The target is a PB1 domain-containing protein from Rotaria.

Target sequence: MANQLDVLATIEANLQQAIQRKKPQEQIKTLKFEFDGQIRACCLSKSFTYSDLLQCIKKLFGHRILLSIDLIQCLFSRDNILRLSITNDEDLNKVLAISEINGSNKLNFLLIRKKSHIILLHLYC

Starting binder sequence: VTIKDKEAYKLYKQNQSEFIDFMDEFAQENNIRFMVSPDDDGGDLNVVLYGEQSDEELKELYDIFFEAFKKLVQ

Folding the sequences together gives this model.
Amino acid sequence: MANQLDVLATIEANLQQAIQRKKPQEQIKTLKFEFDGQIRACCLSKSFTYSDLLQCIKKLFGHRILLSIDLIQCLFSRDNILRLSITNDEDLNKVLAISEINGSNKLNFLLIRKKSHIILLHLYC
Amino acid sequence: VTIKDKEAYKLYKQNQSEFIDFMDEFAQENNIRFMVSPDDDGGDLNVVLYGEQSDEELKELYDIFFEAFKKLVQ
């Protein structure tokens, strides 16, 4: 009985040590997007480009979705008051830097729909 | 691996943010990546899982996730 308990304790200690020595989790960002009340998500590596962001949006919402999007914003607070617009890699790098400082692996994006000026023009011409 | 799930589609549409947040937590615990996107025409939820695990292991992980999610939203 005591020898079996010693063996089990040794096995448990070795398992806990192996778990602690595991490499850190891969640096993955979960990108959560909201467009017209639809919420979809994908994962990208921690350091992705603006082009990667657009490709992810097209994968999730269809390749023509960018024709309907006026603005991409990253939201940082539950009130959605703190937000940054993203139009290029420079904007995205600021967002990624803030994410690193906050220690967050999840990014919340709001995709804002374009107004259709072409439809209005046809109606008044 | 790509999973198309009609039952999950219904629960996802009712609980979109919760489904994704729970999937994200599950994915971190199991060291996997994911993509979640509905197919509204077919009424299927497309869930893509990838990682070091085999396709069969990823399918088992999905089943575990979805059973847990169903209990969460009960």
């Amino acid at each position: 009985m005591a020898n079996q308990l010693d063996v089990l304790a040794t096995i448990e200690a070795n398992l806990q040590q192996a778990i602690q020595r595991k490499k850190p989790q891969e640096q993955i960002k979960t990108l959560k997007f909201e467009f017209d009340g639809q919420i979809r998500a994908c994962c990208l590596s921690k350091s992705f480009t603006y082009s990667d962001l657009l490709q992810c949006i097209k994968k999730l919402f269809g390749h023509r979705i960018l024709l309907s999007i006026d603005l991409i914003q990253c939201l940082f607070s539950r009130d959605n008051i703190l937000r940054l617009s993203i139009t290029n890699d420079e904007d995205l790098n600021k967002v990624l830097a803030i994410s690193e400082i906050n220690g967050s692996n999840k990014l919340n994006f709001l995709l804002i729909r374009k107004k259709s000026h072409i439809i209005l023009l046809h109606l008044y011409c | 691996v790509t999973i198309k799930d009609k039952e999950a589609y219904k629960l996802y549409k009712q609980n979109q943010s919760e489904f994704i947040d729970f999937m994200d937590e599950f994915a971190q615990e199991n060291n996997i990546r994911f993509m979640v996107s509905p197919d509204d025409d077919g009424g299927d939820l497309n869930v893509v899982l990838y990682g070091e695990q085999s396709d069969e292991e990823l399918k088992e992980l999905y089943d575990i996730f979805f059973e847990a999610f169903k209990k969460l939203v009960q």

All structures and binding outcomes here come from computed models of the complex, not from measurements.

Q: The first trial changes S to D at position 17, in the binder's second helix, where serine hydrogen-bonds to target K32. Is this predicted to weaken or strengthen binding?

A: Strengthen it. D17 forms a salt bridge with target K32, and the paired charges probably hold better than the neutral hydrogen bond. This variant becomes the parent, the best design so far, on which further substitutions are made.

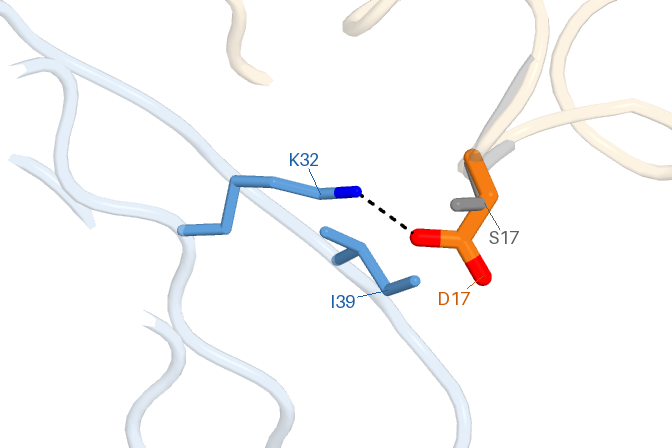
S to D at position 17 near target K32 and I39, with the old binder laid onto the new pose, the old side chain gray, the new one orange and target residues blue. The close-ups each come from a single predicted structure, whose polar contacts are dashed; only those that persist from model to model count as bonds in the text.

Q: This trial combines Y to L at position 12, F to Y at position 34 and D to E at position 41. Y12 hydrogen-bonds to the backbone of target I39, F34 packs against target T30 and C43 and pairs backbones with C43, and D41 has no consistent contact. What happens to the modelled strength of the complex?

A: It falls sharply, and no reliable pose emerges. Leucine lacks tyrosine's hydrogen-bonding hydroxyl, but the three effects cannot be separated. The parent stays.

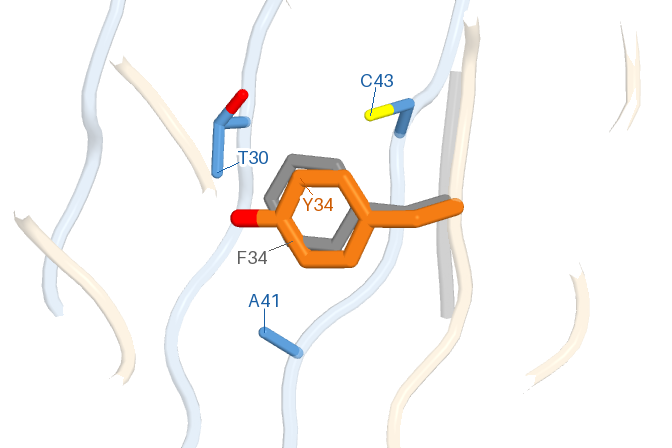
F to Y at position 34, laid onto the parent's pose, near target T30, A41 and C43.

Q: Does Y to W at position 12, the first-helix residue that bonds to target I39, leave predicted affinity intact on its own?

A: No, affinity drops steeply and the binder's placement becomes uncertain. Tryptophan is also aromatic, but probably cannot put a hydrogen-bond donor where the tyrosine hydroxyl sat. Y12 is kept.

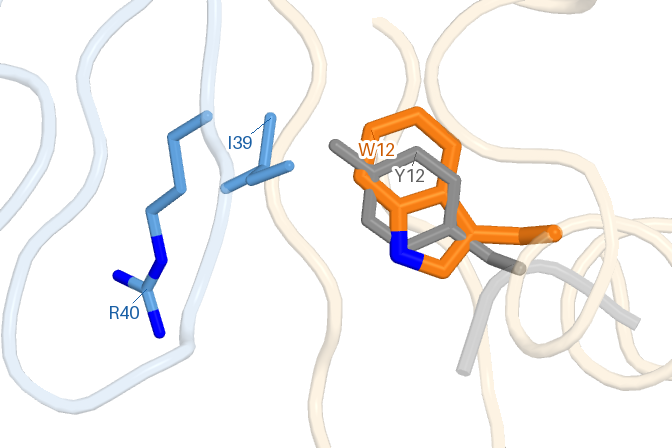
Y to W at position 12, near target I39 and R40.

Q: Next come Y to Q at position 12, D to E at position 24 and V to I at position 36. Besides Y12's bond to target I39, these sites supply D24's hydrogen bond to target T30, its packing against T30 and K106, and V36's backbone pairing with target A41. Could you tell me whether the variant gains or loses predicted affinity?

A: It loses a great deal, has no dependable pose and is discarded. Removing Y12 may be enough to explain this, though the other substitutions could contribute.

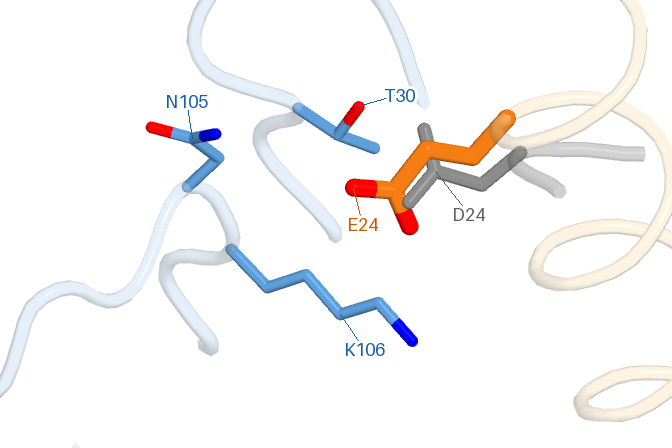
D to E at position 24, near target T30, N105 and K106.

Q: Binder R33, in the second strand, rests against target I28 and C43. Would you expect R to A at position 33 to weaken or strengthen the grip?

A: Neither; the predicted grip is essentially unchanged. A33 touches target L15, I19 and C43, and binder Y50 picks up L15. These contacts may offset the lost one, and arginine's charge seems dispensable. The parent is retained.

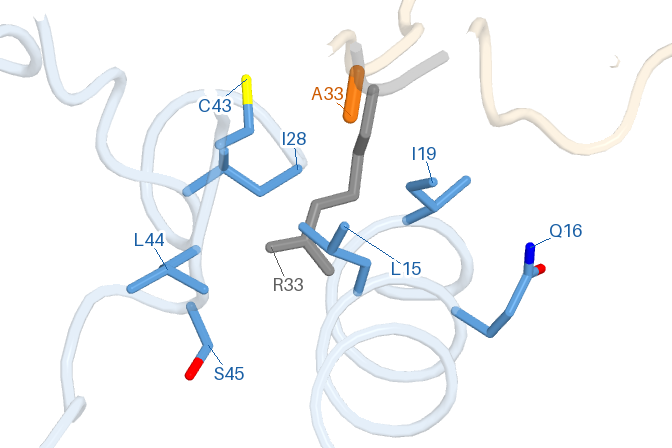
R to A at position 33, near target L15, I19, I28 and C43.

Q: Binder Q16, in the second helix, hydrogen-bonds to the backbone of target G37 and I39 and lies against I39. Does Q to L at position 16 weaken or strengthen modelled binding?

A: It weakens it greatly, leaving no trustworthy pose. Leucine is similar in size but has no amide to satisfy those backbone groups, which is the likely cost. Q16 stays.

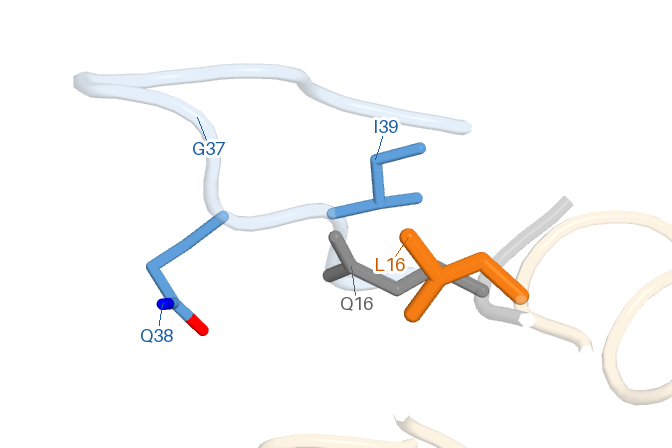
Q to L at position 16, near target G37, Q38 and I39.

Q: Binder E29, also in the second helix, makes no lasting contact with the target. What does E to I at position 29 do to the predicted strength of the complex?

A: Nothing notable. I29 reaches target L15, but this hydrophobic contact at the margin apparently adds little. It is not carried forward.

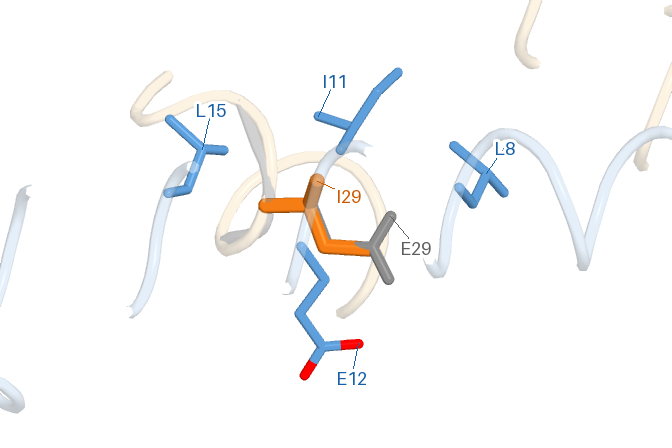
E to I at position 29, with the old binder laid onto the new pose, near target I11, E12 and L15.

Q: Binder V36, in the second strand, pairs its backbone with target A41. Does V to E at position 36 leave computed affinity intact?

A: No, it falls a long way, and the model cannot place the binder with confidence. Glutamate has the same backbone groups, but a longer, charged side chain may fit poorly here or unsettle the strand. V36 remains.

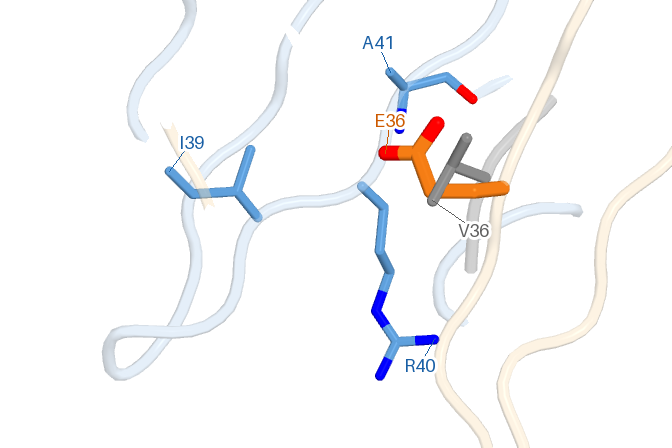
V to E at position 36, laid onto the parent's pose, near target I39, R40 and A41.

Q: This trial makes R to K at position 33, V to L at position 36 and P to N at position 38. R33 touches target I28 and C43, V36 pairs with target A41, and P38 lies against target R40 and bonds to it through the backbone. Could you tell me whether predicted affinity is gained or lost?

A: Much is lost, with no convincing pose, so the parent stands. Even leucine may disturb the strand at position 36, but no single substitution can be blamed.

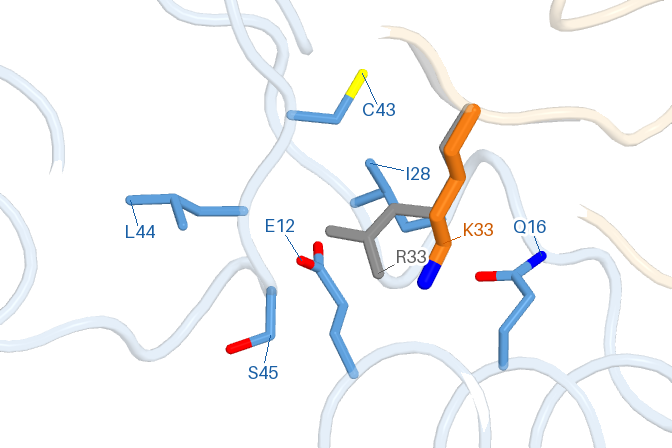
R to K at position 33, laid onto the parent's pose, near target I28 and C43.

Q: Would R to V at position 33, where arginine meets target I28 and C43, loosen or tighten the modelled grip?

A: Loosen it. V33 keeps both contacts and adds target L15, while binder N31 and E52 reach target P24 and I19. These added contacts do not explain the decline; perhaps a branched side chain sits less comfortably than alanine. The variant is dropped.

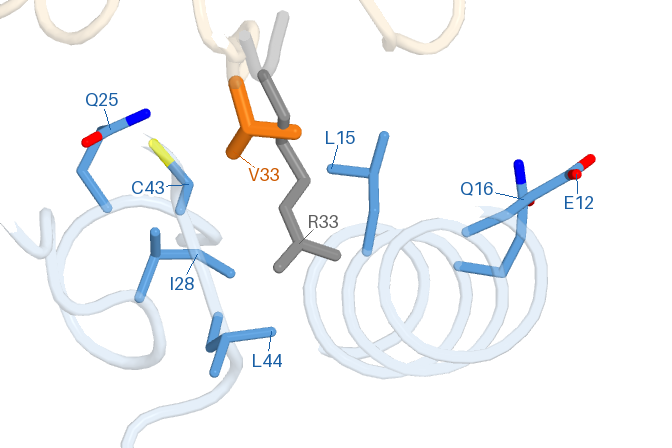
R to V at position 33, near target L15, I28 and C43.

Q: Is V to Y at position 36, the strand residue paired with target A41, predicted to weaken or strengthen binding?

A: Weaken it severely, with no well-defined pose. Since both a charged and an aromatic replacement fare badly alone, the site probably needs valine's compact shape. The parent is unchanged.

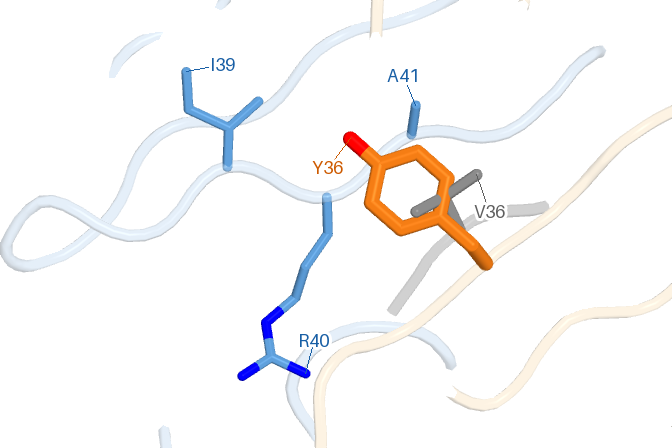
V to Y at position 36, laid onto the parent's pose, near target I39, R40 and A41.

Q: Here the substitutions are I to D at position 20, V to H at position 36 and S to W at position 37. I20 packs against target K32, I39 and A41, V36 pairs with A41, and S37 hydrogen-bonds to target R40 and the backbone of L60. What happens to the computed strength of the complex?

A: It drops heavily, and the pose is unresolved. A charge in a hydrophobic contact, the loss of valine and a bulky ring replacing serine are all plausible causes. None is kept.

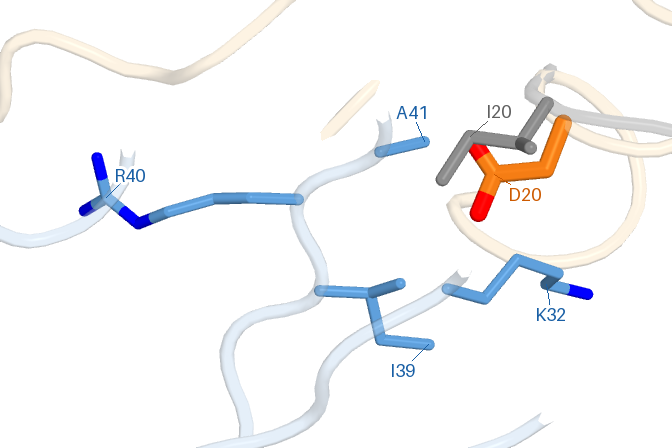
I to D at position 20, laid onto the parent's pose, near target K32, I39 and A41.

Q: Binder D24, in the second helix, hydrogen-bonds to target T30 and sits against T30 and K106. Does D to F at position 24 leave predicted affinity intact?

A: No, it declines sharply. F24 touches target T30, N105 and K106, but the hydrogen bond is gone. A large nonpolar ring seems ill suited to this polar patch, and the parent stays.

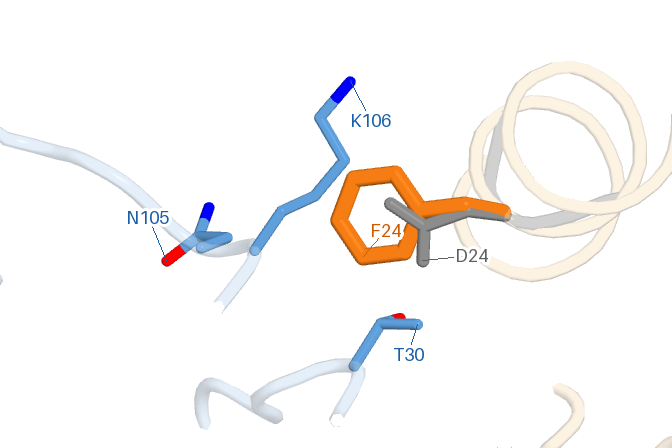
D to F at position 24, with the old binder laid onto the new pose, near target T30, N105 and K106.

Q: With R to Y at position 33, replacing the arginine against target I28 and C43, could you tell me whether the variant gains or loses modelled affinity?

A: It loses a lot and is set aside. Y33 touches the same two residues, but the binder shifts on the target, suggesting that the rigid ring does not fit the original arrangement.

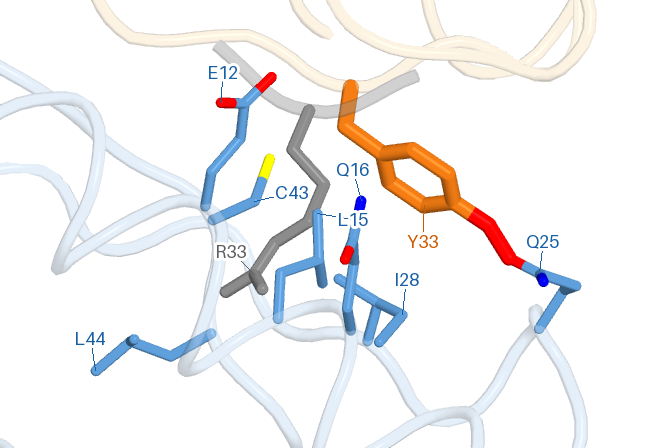
R to Y at position 33, near target Q25, I28 and C43.

Q: Would you expect D to S at position 24, where aspartate bonds to target T30 and touches K106, to weaken or strengthen the grip?

A: The predicted grip strengthens. S24 keeps the hydrogen bond and packing with target T30 and no longer touches K106. The site seems to prefer a small polar group and not to need a charge. This variant becomes the parent.

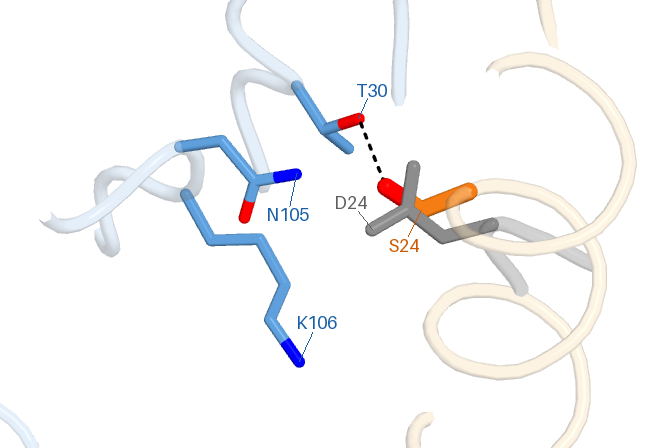
D to S at position 24, near target T30, N105 and K106.

Q: This trial joins Q to R at position 28, R to M at position 33 and P to A at position 38. In the parent, Q28 touches target I28, R33 touches target C43, and P38 lies against target Q38 and R40, with a backbone bond to R40. Is binding predicted to weaken or strengthen?

A: Strengthen. R28 hydrogen-bonds to the backbone of target Q25 and rests against Q25 and N105, M33 packs against target I28 and C43, and A38 only grazes target R40. Binder I32 gains a backbone bond to target Q25, and F34 and S37 gain packing with target A41 and L60, respectively, while D40 loses a hydrogen bond to target Q38. Arginine's reach and methionine's flexible, nonpolar chain may both help, but the credit belongs to the set. All three are kept.

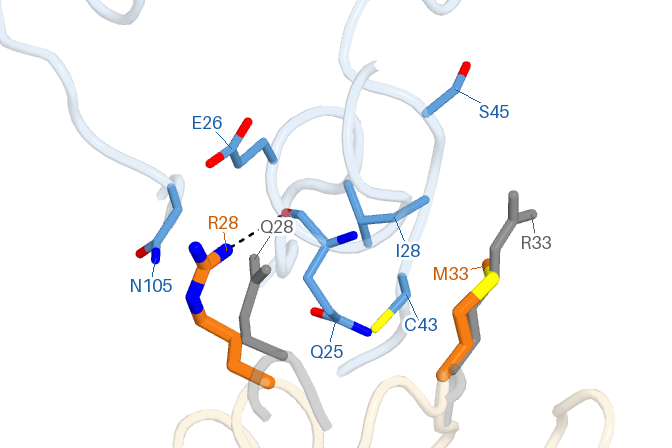
R to M at position 33 and Q to R at position 28, near target Q25, I28, C43 and N105.

That variant is the best design overall. It carries D17, S24, R28, M33 and A38, and its predicted binding is far better than the starting binder's, with a confidently modelled interface.

Final binder sequence: VTIKDKEAYKLYKQNQDEFIDFMSEFARENNIMFMVSADDDGGDLNVVLYGEQSDEELKELYDIFFEAFKKLVQ

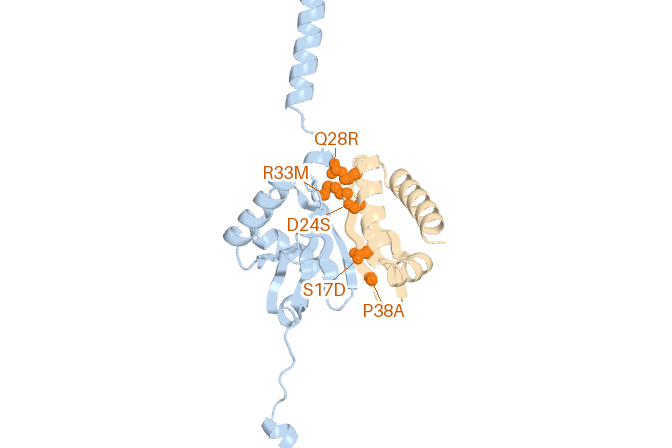
The whole final complex, with the target pale blue, the binder pale orange and side chains that differ from the start as orange spheres.

The predictions favor a binder that pairs a strand with target A41 and C43, through the backbones of V36 and F34, with M35 against target C42 and L60 and S37 bonding to target R40 and L60. Along the helices, they favor Y12 and Q16 for hydrogen bonds to the target backbone around I39, with hydrophobic I20 packed alongside. Acidic residues at binder positions 17 and 21 suit target K32, with D21 also reaching K106, and a small polar residue at position 24 suits target T30. R28, M33 and A38 are favored as a group.

The models argue against replacing Y12, Q16 or V36, against aromatic rings at binder positions 24 and 33, and against valine at 33. Extra contacts alone are a poor guide, since those gained with target L15 bring no predicted improvement.